The starting design was a nanobody of 116 residues, directed against a bacterial CBS domain-containing protein.

The target sequence: MTIRNWGPVRDCMRTDVTEVDGRLDVLTALKTMKKVGATSLIVKRRDENDEYGMVLFSDIAKEVIAKNRAPERVNVYEIMSKPILTVRPDMEIRYCARLFENFGISHAPVVEDDKIIGMVSYYLLVLHGLPDLD

The starting nanobody: QVQLVESGGGLVQPGGRLRLSCAASGFILSIQYMQWYRQSPGTERELVAAIFVAGGITDYGDSVKGRFTISRDNAKTTVYLEMNSLKPEDTATYYCSAQTSRRDYWGRGTQVTVSS

The two are predicted to dock like this:
Amino acid sequence: MTIRNWGPVRDCMRTDVTEVDGRLDVLTALKTMKKVGATSLIVKRRDENDEYGMVLFSDIAKEVIAKNRAPERVNVYEIMSKPILTVRPDMEIRYCARLFENFGISHAPVVEDDKIIGMVSYYLLVLHGLPDLD
Amino acid sequence: QVQLVESGGGLVQPGGRLRLSCAASGFILSIQYMQWYRQSPGTERELVAAIFVAGGITDYGDSVKGRFTISRDNAKTTVYLEMNSLKPEDTATYYCSAQTSRRDYWGRGTQVTVSS
Repeated sequence: MTIRNWGPVRDCMRTDVTEVDGRLDVLTALKTMKKVGATSLIVKRRDENDEYGMVLFSDIAKEVIAKNRAPERVNVYEIMSKPILTVRPDMEIRYCARLFENFGISHAPVVEDDKIIGMVSYYLLVLHGLPDLD
Repeated sequence: QVQLVESGGGLVQPGGRLRLSCAASGFILSIQYMQWYRQSPGTERELVAAIFVAGGITDYGDSVKGRFTISRDNAKTTVYLEMNSLKPEDTATYYCSAQTSRRDYWGRGTQVTVSS
């Protein structure tokens, strides 16, 4: 079977993006992620000249669990990725997947007109982007 | 702010070659990757080539792979598209784009016409 018409990131992205303050502790951030079923959080800019950040489960595993730190004593800004690589909503998922591999990332915010409109991940590319899974 | 200016388009015969340039200015250190897209009237825009600032990794659209080459200058301010073995179906407006953490930036485009 040949798949000739791969859809855009817009068709598989998650639009309920959660943003948190960088001073939030990791334990509270984890509770938020669990509650909303999120695998990532966007970290708010401190002002209009700042950049967004992002925190993944893998960041928490690497920077908190692996280092034997207390999650309630670590702030999100200490472990976040910043700046973050972003993608366009009309990018075909093939190229999004290649971008992820080339940069060694698994998640990216979807940005349109200077606004974060969603979030995409390997999970979403595969489970929501491939045809005929539902 | 990032500004992009494309140049180098024109009329060329089938089998010919052209070199497109995209000059970037402004906050160029914020650029994570740059791309060339093309669009013919009545069609959707398609990826032609991409180059990643870190490591110089490249990717190409399937229809141009092996014929086109994307590269950057040493100062990282200009991106090139070397187009070889041009075909009539390569006729399009070619656009340069730059992606940052916040948004994409686009040039105005340069026309490439391949005809005998």

The effects on binding described here were estimated from computed structures, and neither has been checked by experiment. Residues are numbered sequentially along each chain, with no antibody numbering scheme.

The nanobody sat against a strand and a neighbouring helix of the target. Its CDR1 and CDR3 made hydrogen bonds along the target's Ile84 to Thr86, and CDR3 also reached a loop bearing the target's Glu48, Asp50 and Glu51. CDR2 lay on the helix, against target residues Arg98, Leu99, Asn102 and Phe103, while the framework met the target's Arg88 and Tyr95. Each round tested one replacement in the baseline, the best design up to that point.

Round 1 put threonine in place of Asp104 in CDR3, giving a predicted better binder than the baseline. Aspartate had formed a salt bridge with the target's Arg88. Threonine kept only the packing, but the binder's Tyr37 now also rested against that arginine, and its Gln32 bonded to the target's Thr86 backbone. These gains apparently outweighed the charge pair, and the replacement was kept.

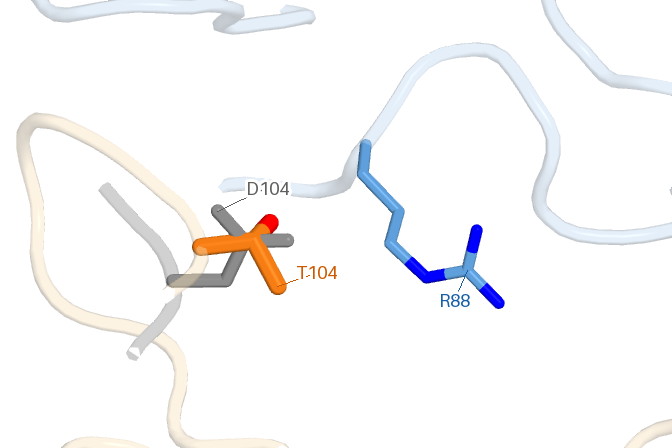
Threonine in place of Asp104 beside the target's Arg88, with the old side chain gray, the new one orange and target residues blue. These views use one predicted model apiece and draw its polar contacts as dashes; the text follows the consensus of the predictions, so the two can differ.

With valine in place of Asp59 in CDR2, predicted binding went down. Valine still touched the target's Arg98 but could not reproduce aspartate's salt bridge, and the binder's Tyr33 lost contact with the target's Met91. This charge pair seemed worth having, and aspartate stayed.

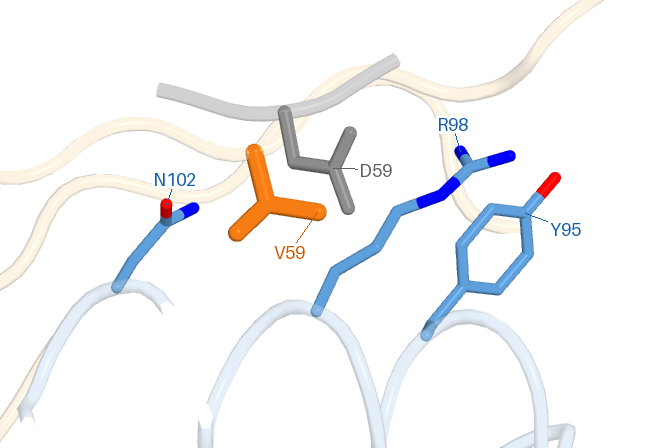
Valine in place of Asp59, with the target's Tyr95, Arg98 and Asn102.

The variant with tyrosine in place of Arg102 in CDR3 lost much of the baseline's predicted strength. Arginine had bonded to the backbone of the target's Glu48 and Asp50 and lain against its Arg45 and Asp114. Tyrosine yielded no reliable model of the complex, perhaps because a rigid ring could not fit where the flexible chain had. It was discarded.

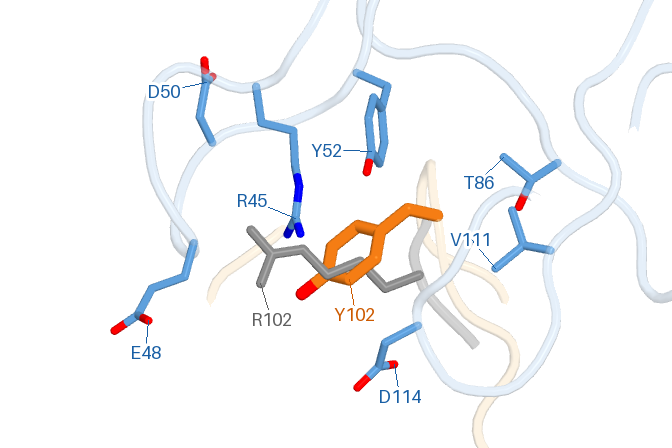
Tyrosine in place of Arg102, with target residues including Arg45, Glu48, Asp50 and Asp114.

Arginine in place of Ser30 in CDR1 made a far better binder by prediction and entered the baseline. Serine had made no lasting contact, and arginine only grazed the target's Glu51. Elsewhere, the binder's Tyr37 traded packing on the target's Arg88 for Tyr95, and its Asp59 bonded to the target's Asn102, while a salt bridge to the target's Arg94 disappeared. Attraction to the acidic loop may have helped, but so faint a contact did not explain the size of the gain.

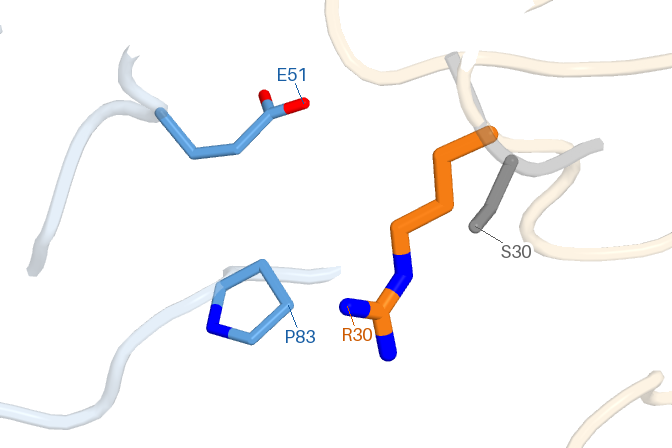
Arginine in place of Ser30, with the target's Glu51 and Pro83.

In round 5, threonine in place of Arg102 raised predicted binding. Arginine had formed a salt bridge with the target's Asp114 but also stood near the like charge of the target's Arg45. Threonine preserved the backbone bond and packing with Asp114 and added a hydrogen bond to it, while the binder's Leu29 reached the target's Asn49. Holding Asp114 without the repulsion was a plausible advantage, and threonine was carried forward.

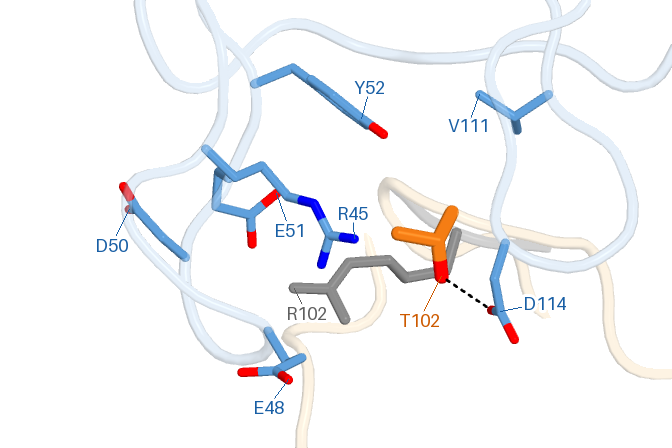
Threonine in place of Arg102, with target residues including Arg45, Glu48 and Asp114.

The interaction of the variant with proline in place of Asp59 was computed to be much weaker than the baseline's, and no dependable pose emerged. Proline could supply neither the salt bridge to the target's Arg98 nor the hydrogen bond to its Asn102, and may also have distorted the binder's strand. Aspartate again remained.

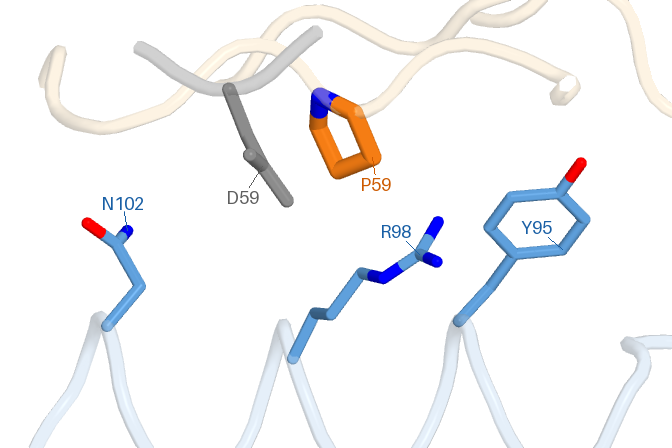
Proline in place of Asp59, with the target's Tyr95, Arg98 and Asn102.

Asparagine in place of Ser101 in CDR3 gave a predicted far poorer binder and was dropped. Serine had hydrogen-bonded to the target's Glu51. Asparagine pressed against the target's Glu51 and Tyr52 and bonded to the backbone of its Tyr52, Ile84 and Thr86. However, the binder's Leu29, Gln32 and Tyr37 all gave up contacts, suggesting that the larger side chain fitted only at the expense of the wider interface.

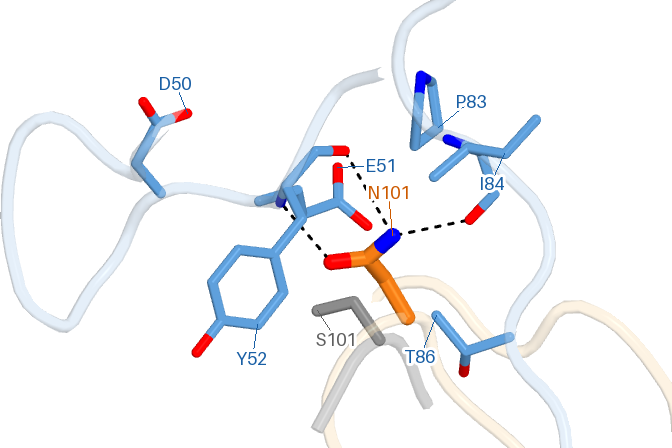
Asparagine in place of Ser101, with target residues including Glu51, Tyr52, Ile84 and Thr86.

With serine in place of Tyr33 in CDR1, modelled binding fell sharply. Tyrosine had covered the target's Leu85, Met91 and Leu99 while bonding to its Thr86 backbone. Serine held none of these, and the nanobody shifted on the target. The ring, probably an anchor in this hydrophobic patch, was retained.

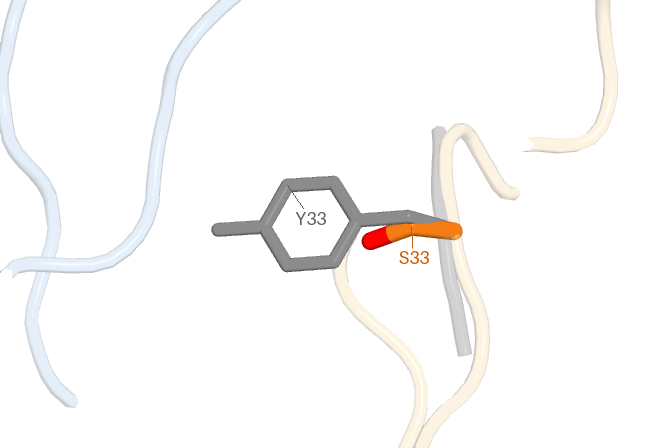
Serine in place of Tyr33, with the old binder laid onto the new pose and no target residue near enough to draw.

In round 9, the variant with tyrosine in place of Ser101 lost a great deal of predicted strength. Serine's bond to the target's Glu51 gave way to a complex that could not be modelled with confidence. As with asparagine, crowding was a likely cause, and the baseline stood.

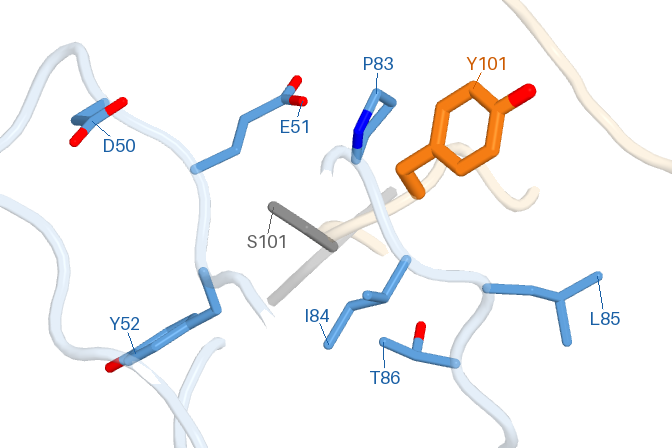
Tyrosine in place of Ser101, with target residues including Glu51, Tyr52, Ile84 and Thr86.

Lysine in place of Arg103 in CDR3 was expected to make a far poorer binder and was rejected. Arginine had formed salt bridges with the target's Asp113 and Asp114, whereas lysine merely brushed its Val111. Positive charge alone seemed insufficient, possibly because arginine's broad guanidinium group could engage carboxylates that lysine's amine missed.

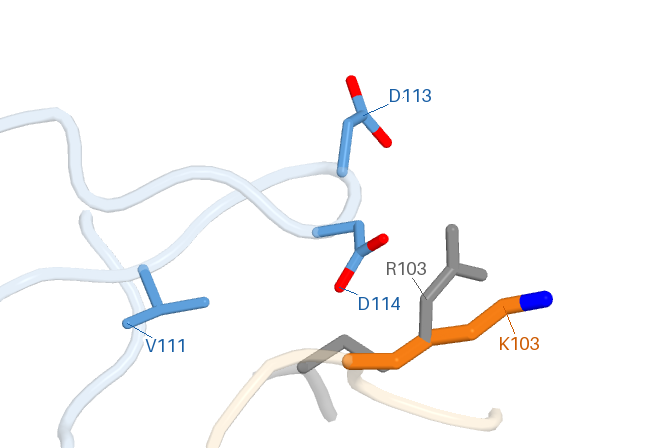
Lysine in place of Arg103, with the target's Val111, Asp113 and Asp114.

With valine in place of Ile28 in CDR1, computed binding dropped steeply. Isoleucine had only skimmed the target's Asn49, and valine made no persistent contact. The binder's Leu29, Gln32 and Tyr37 lost interactions as well. The local contacts did not account for so large an effect, though the shape of CDR1 may have changed. Isoleucine stayed.

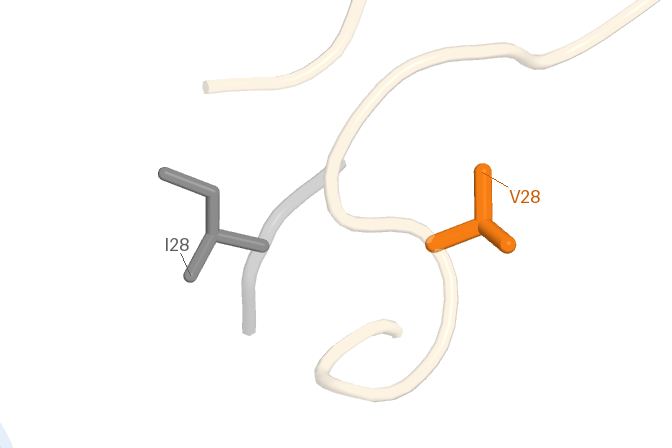
Valine in place of Ile28, with the old binder laid onto the new pose and no target residue close enough to show.

The interaction of the variant with alanine in place of Ser101 gained predicted strength over the baseline. The hydrogen bond to the target's Glu51 was gone, but alanine nestled against the target's Arg45 and Tyr52 and made a backbone bond to its Thr86. The binder's Leu29 and Arg30 gained contacts with the target's Glu48 and Asn49, respectively, although salt bridges to its Arg98 and Asp113 lapsed. Alongside the asparagine and tyrosine results, this suggested that small size mattered more here than polarity. Alanine joined the baseline.

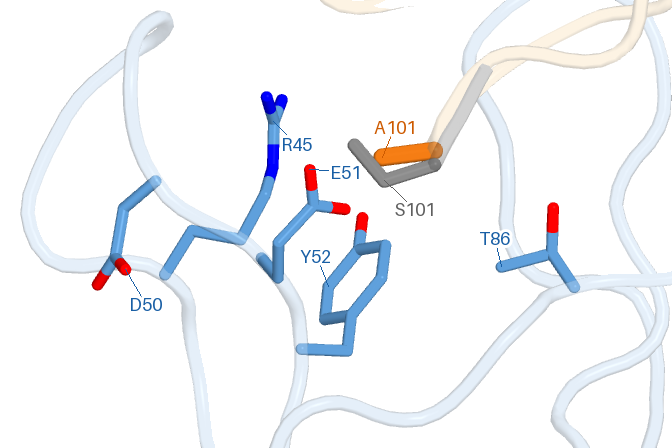
Alanine in place of Ser101, with target residues including Arg45, Glu51, Tyr52 and Thr86.

Round 13 put glutamate in place of Thr104 and gave a predicted far poorer binder. Threonine had rested on the target's Arg88. Glutamate did not pair with that arginine but bonded to the backbone of the target's Asp113, and the recent CDR1 gains vanished. Nearby acidic target residues may have disfavoured a negative charge, which would also fit threonine's earlier advantage over aspartate. Threonine was kept.

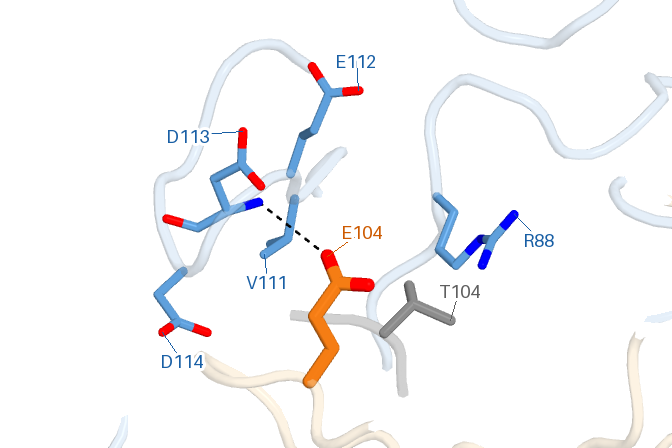
Glutamate in place of Thr104, with target residues including Arg88, Glu112, Asp113 and Asp114.

With isoleucine in place of Thr102, predicted binding was far down, and the nanobody found no convincing pose. Isoleucine shares threonine's branching but is larger and lacks a hydroxyl for bonding to the target's Asp114. Taken with arginine and tyrosine, it pointed to a preference for a compact polar residue, and threonine remained.

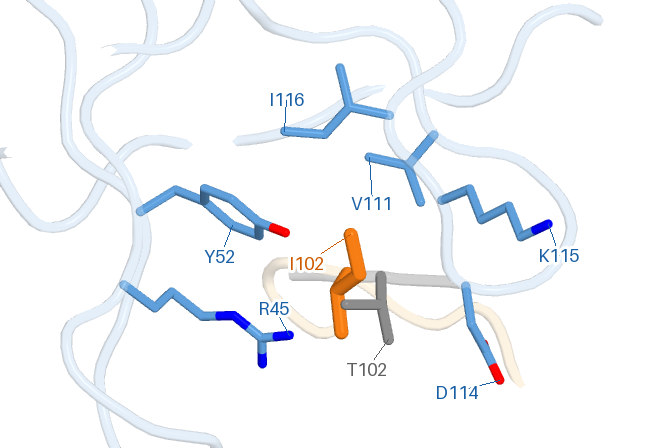
Isoleucine in place of Thr102, with target residues including Arg45, Tyr52, Val111 and Asp114.

The variant with asparagine in place of Phe52 in CDR2 lost much strength in the prediction and was set aside. Phenylalanine had spanned the target's Leu85, Leu99, Asn102 and Phe103, of which asparagine reached only Phe103. A small polar group presumably left this largely hydrophobic surface poorly covered.

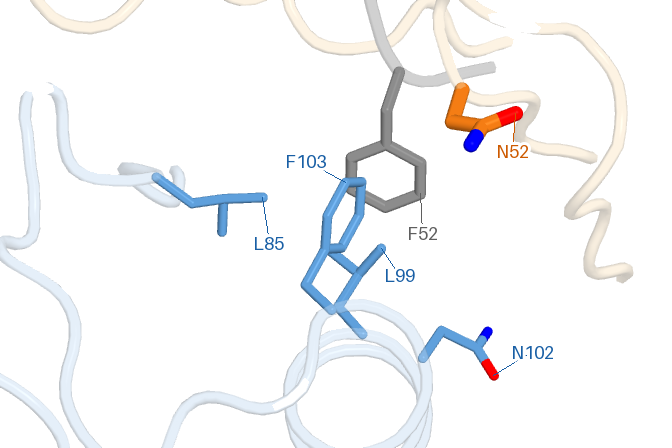
Asparagine in place of Phe52, with the target's Leu85, Leu99, Asn102 and Phe103.

Histidine in place of Arg103 made a far poorer binder by prediction, with no trustworthy pose. Shorter and mostly uncharged, it was unlikely to sustain arginine's salt bridge to the target's Asp114. Arginine was retained.

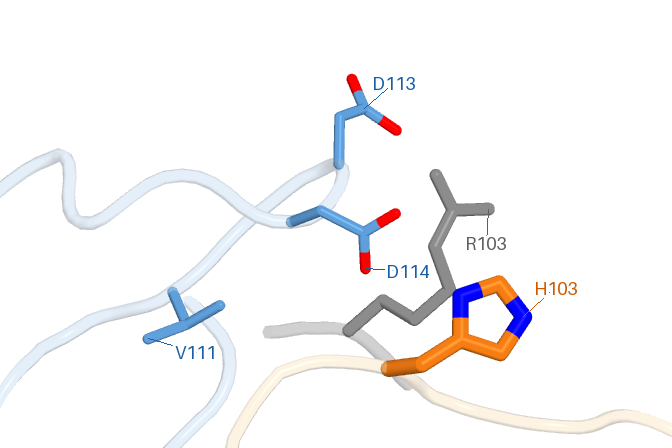
Histidine in place of Arg103, with the target's Val111, Asp113 and Asp114.

The best design overall came from round 12 and carried arginine in place of Ser30, alanine in place of Ser101, threonine in place of Arg102 and threonine in place of Asp104. It was predicted to bind far better than the start, through a confidently modelled interface in which its Arg30 now formed a salt bridge with the target's Glu51.

The final nanobody: QVQLVESGGGLVQPGGRLRLSCAASGFILRIQYMQWYRQSPGTERELVAAIFVAGGITDYGDSVKGRFTISRDNAKTTVYLEMNSLKPEDTATYYCSAQTATRTYWGRGTQVTVSS

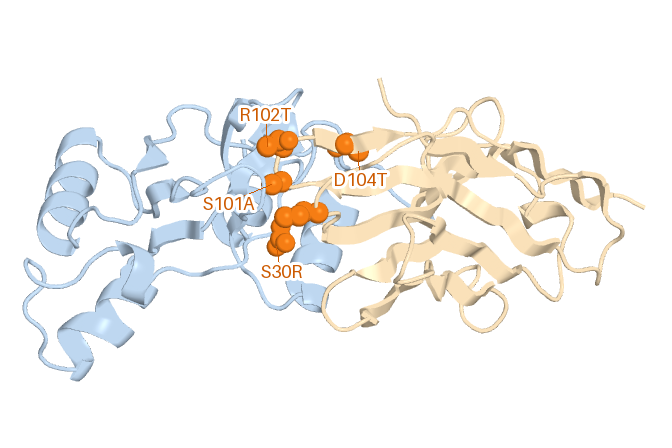
The whole final complex, with the target pale blue, the binder pale orange and side chains that differ from the start as orange spheres.

For this target, the predictions favoured aromatic side chains at binder positions 33 and 52, covering the hydrophobic patch around the target's Leu85 and Leu99. Around that core, they favoured binder Asp59 facing the target's Arg98 and Asn102, binder Arg30 facing its Glu51, and binder Arg103 facing its Asp114. The rest of that CDR3 stretch did best with compact residues: alanine at 101, where the backbone met the target's Thr86, threonine at 102 to bond with its Asp114, and neutral threonine at 104 against its Arg88. The predictions argued against small polar residues at the aromatic positions, loss of the carboxylate at 59, bulk at 101 or 102, lysine or histidine at 103, and negative charge at 104. They also warned against shortening the binder's Ile28, however little it appeared to touch the target.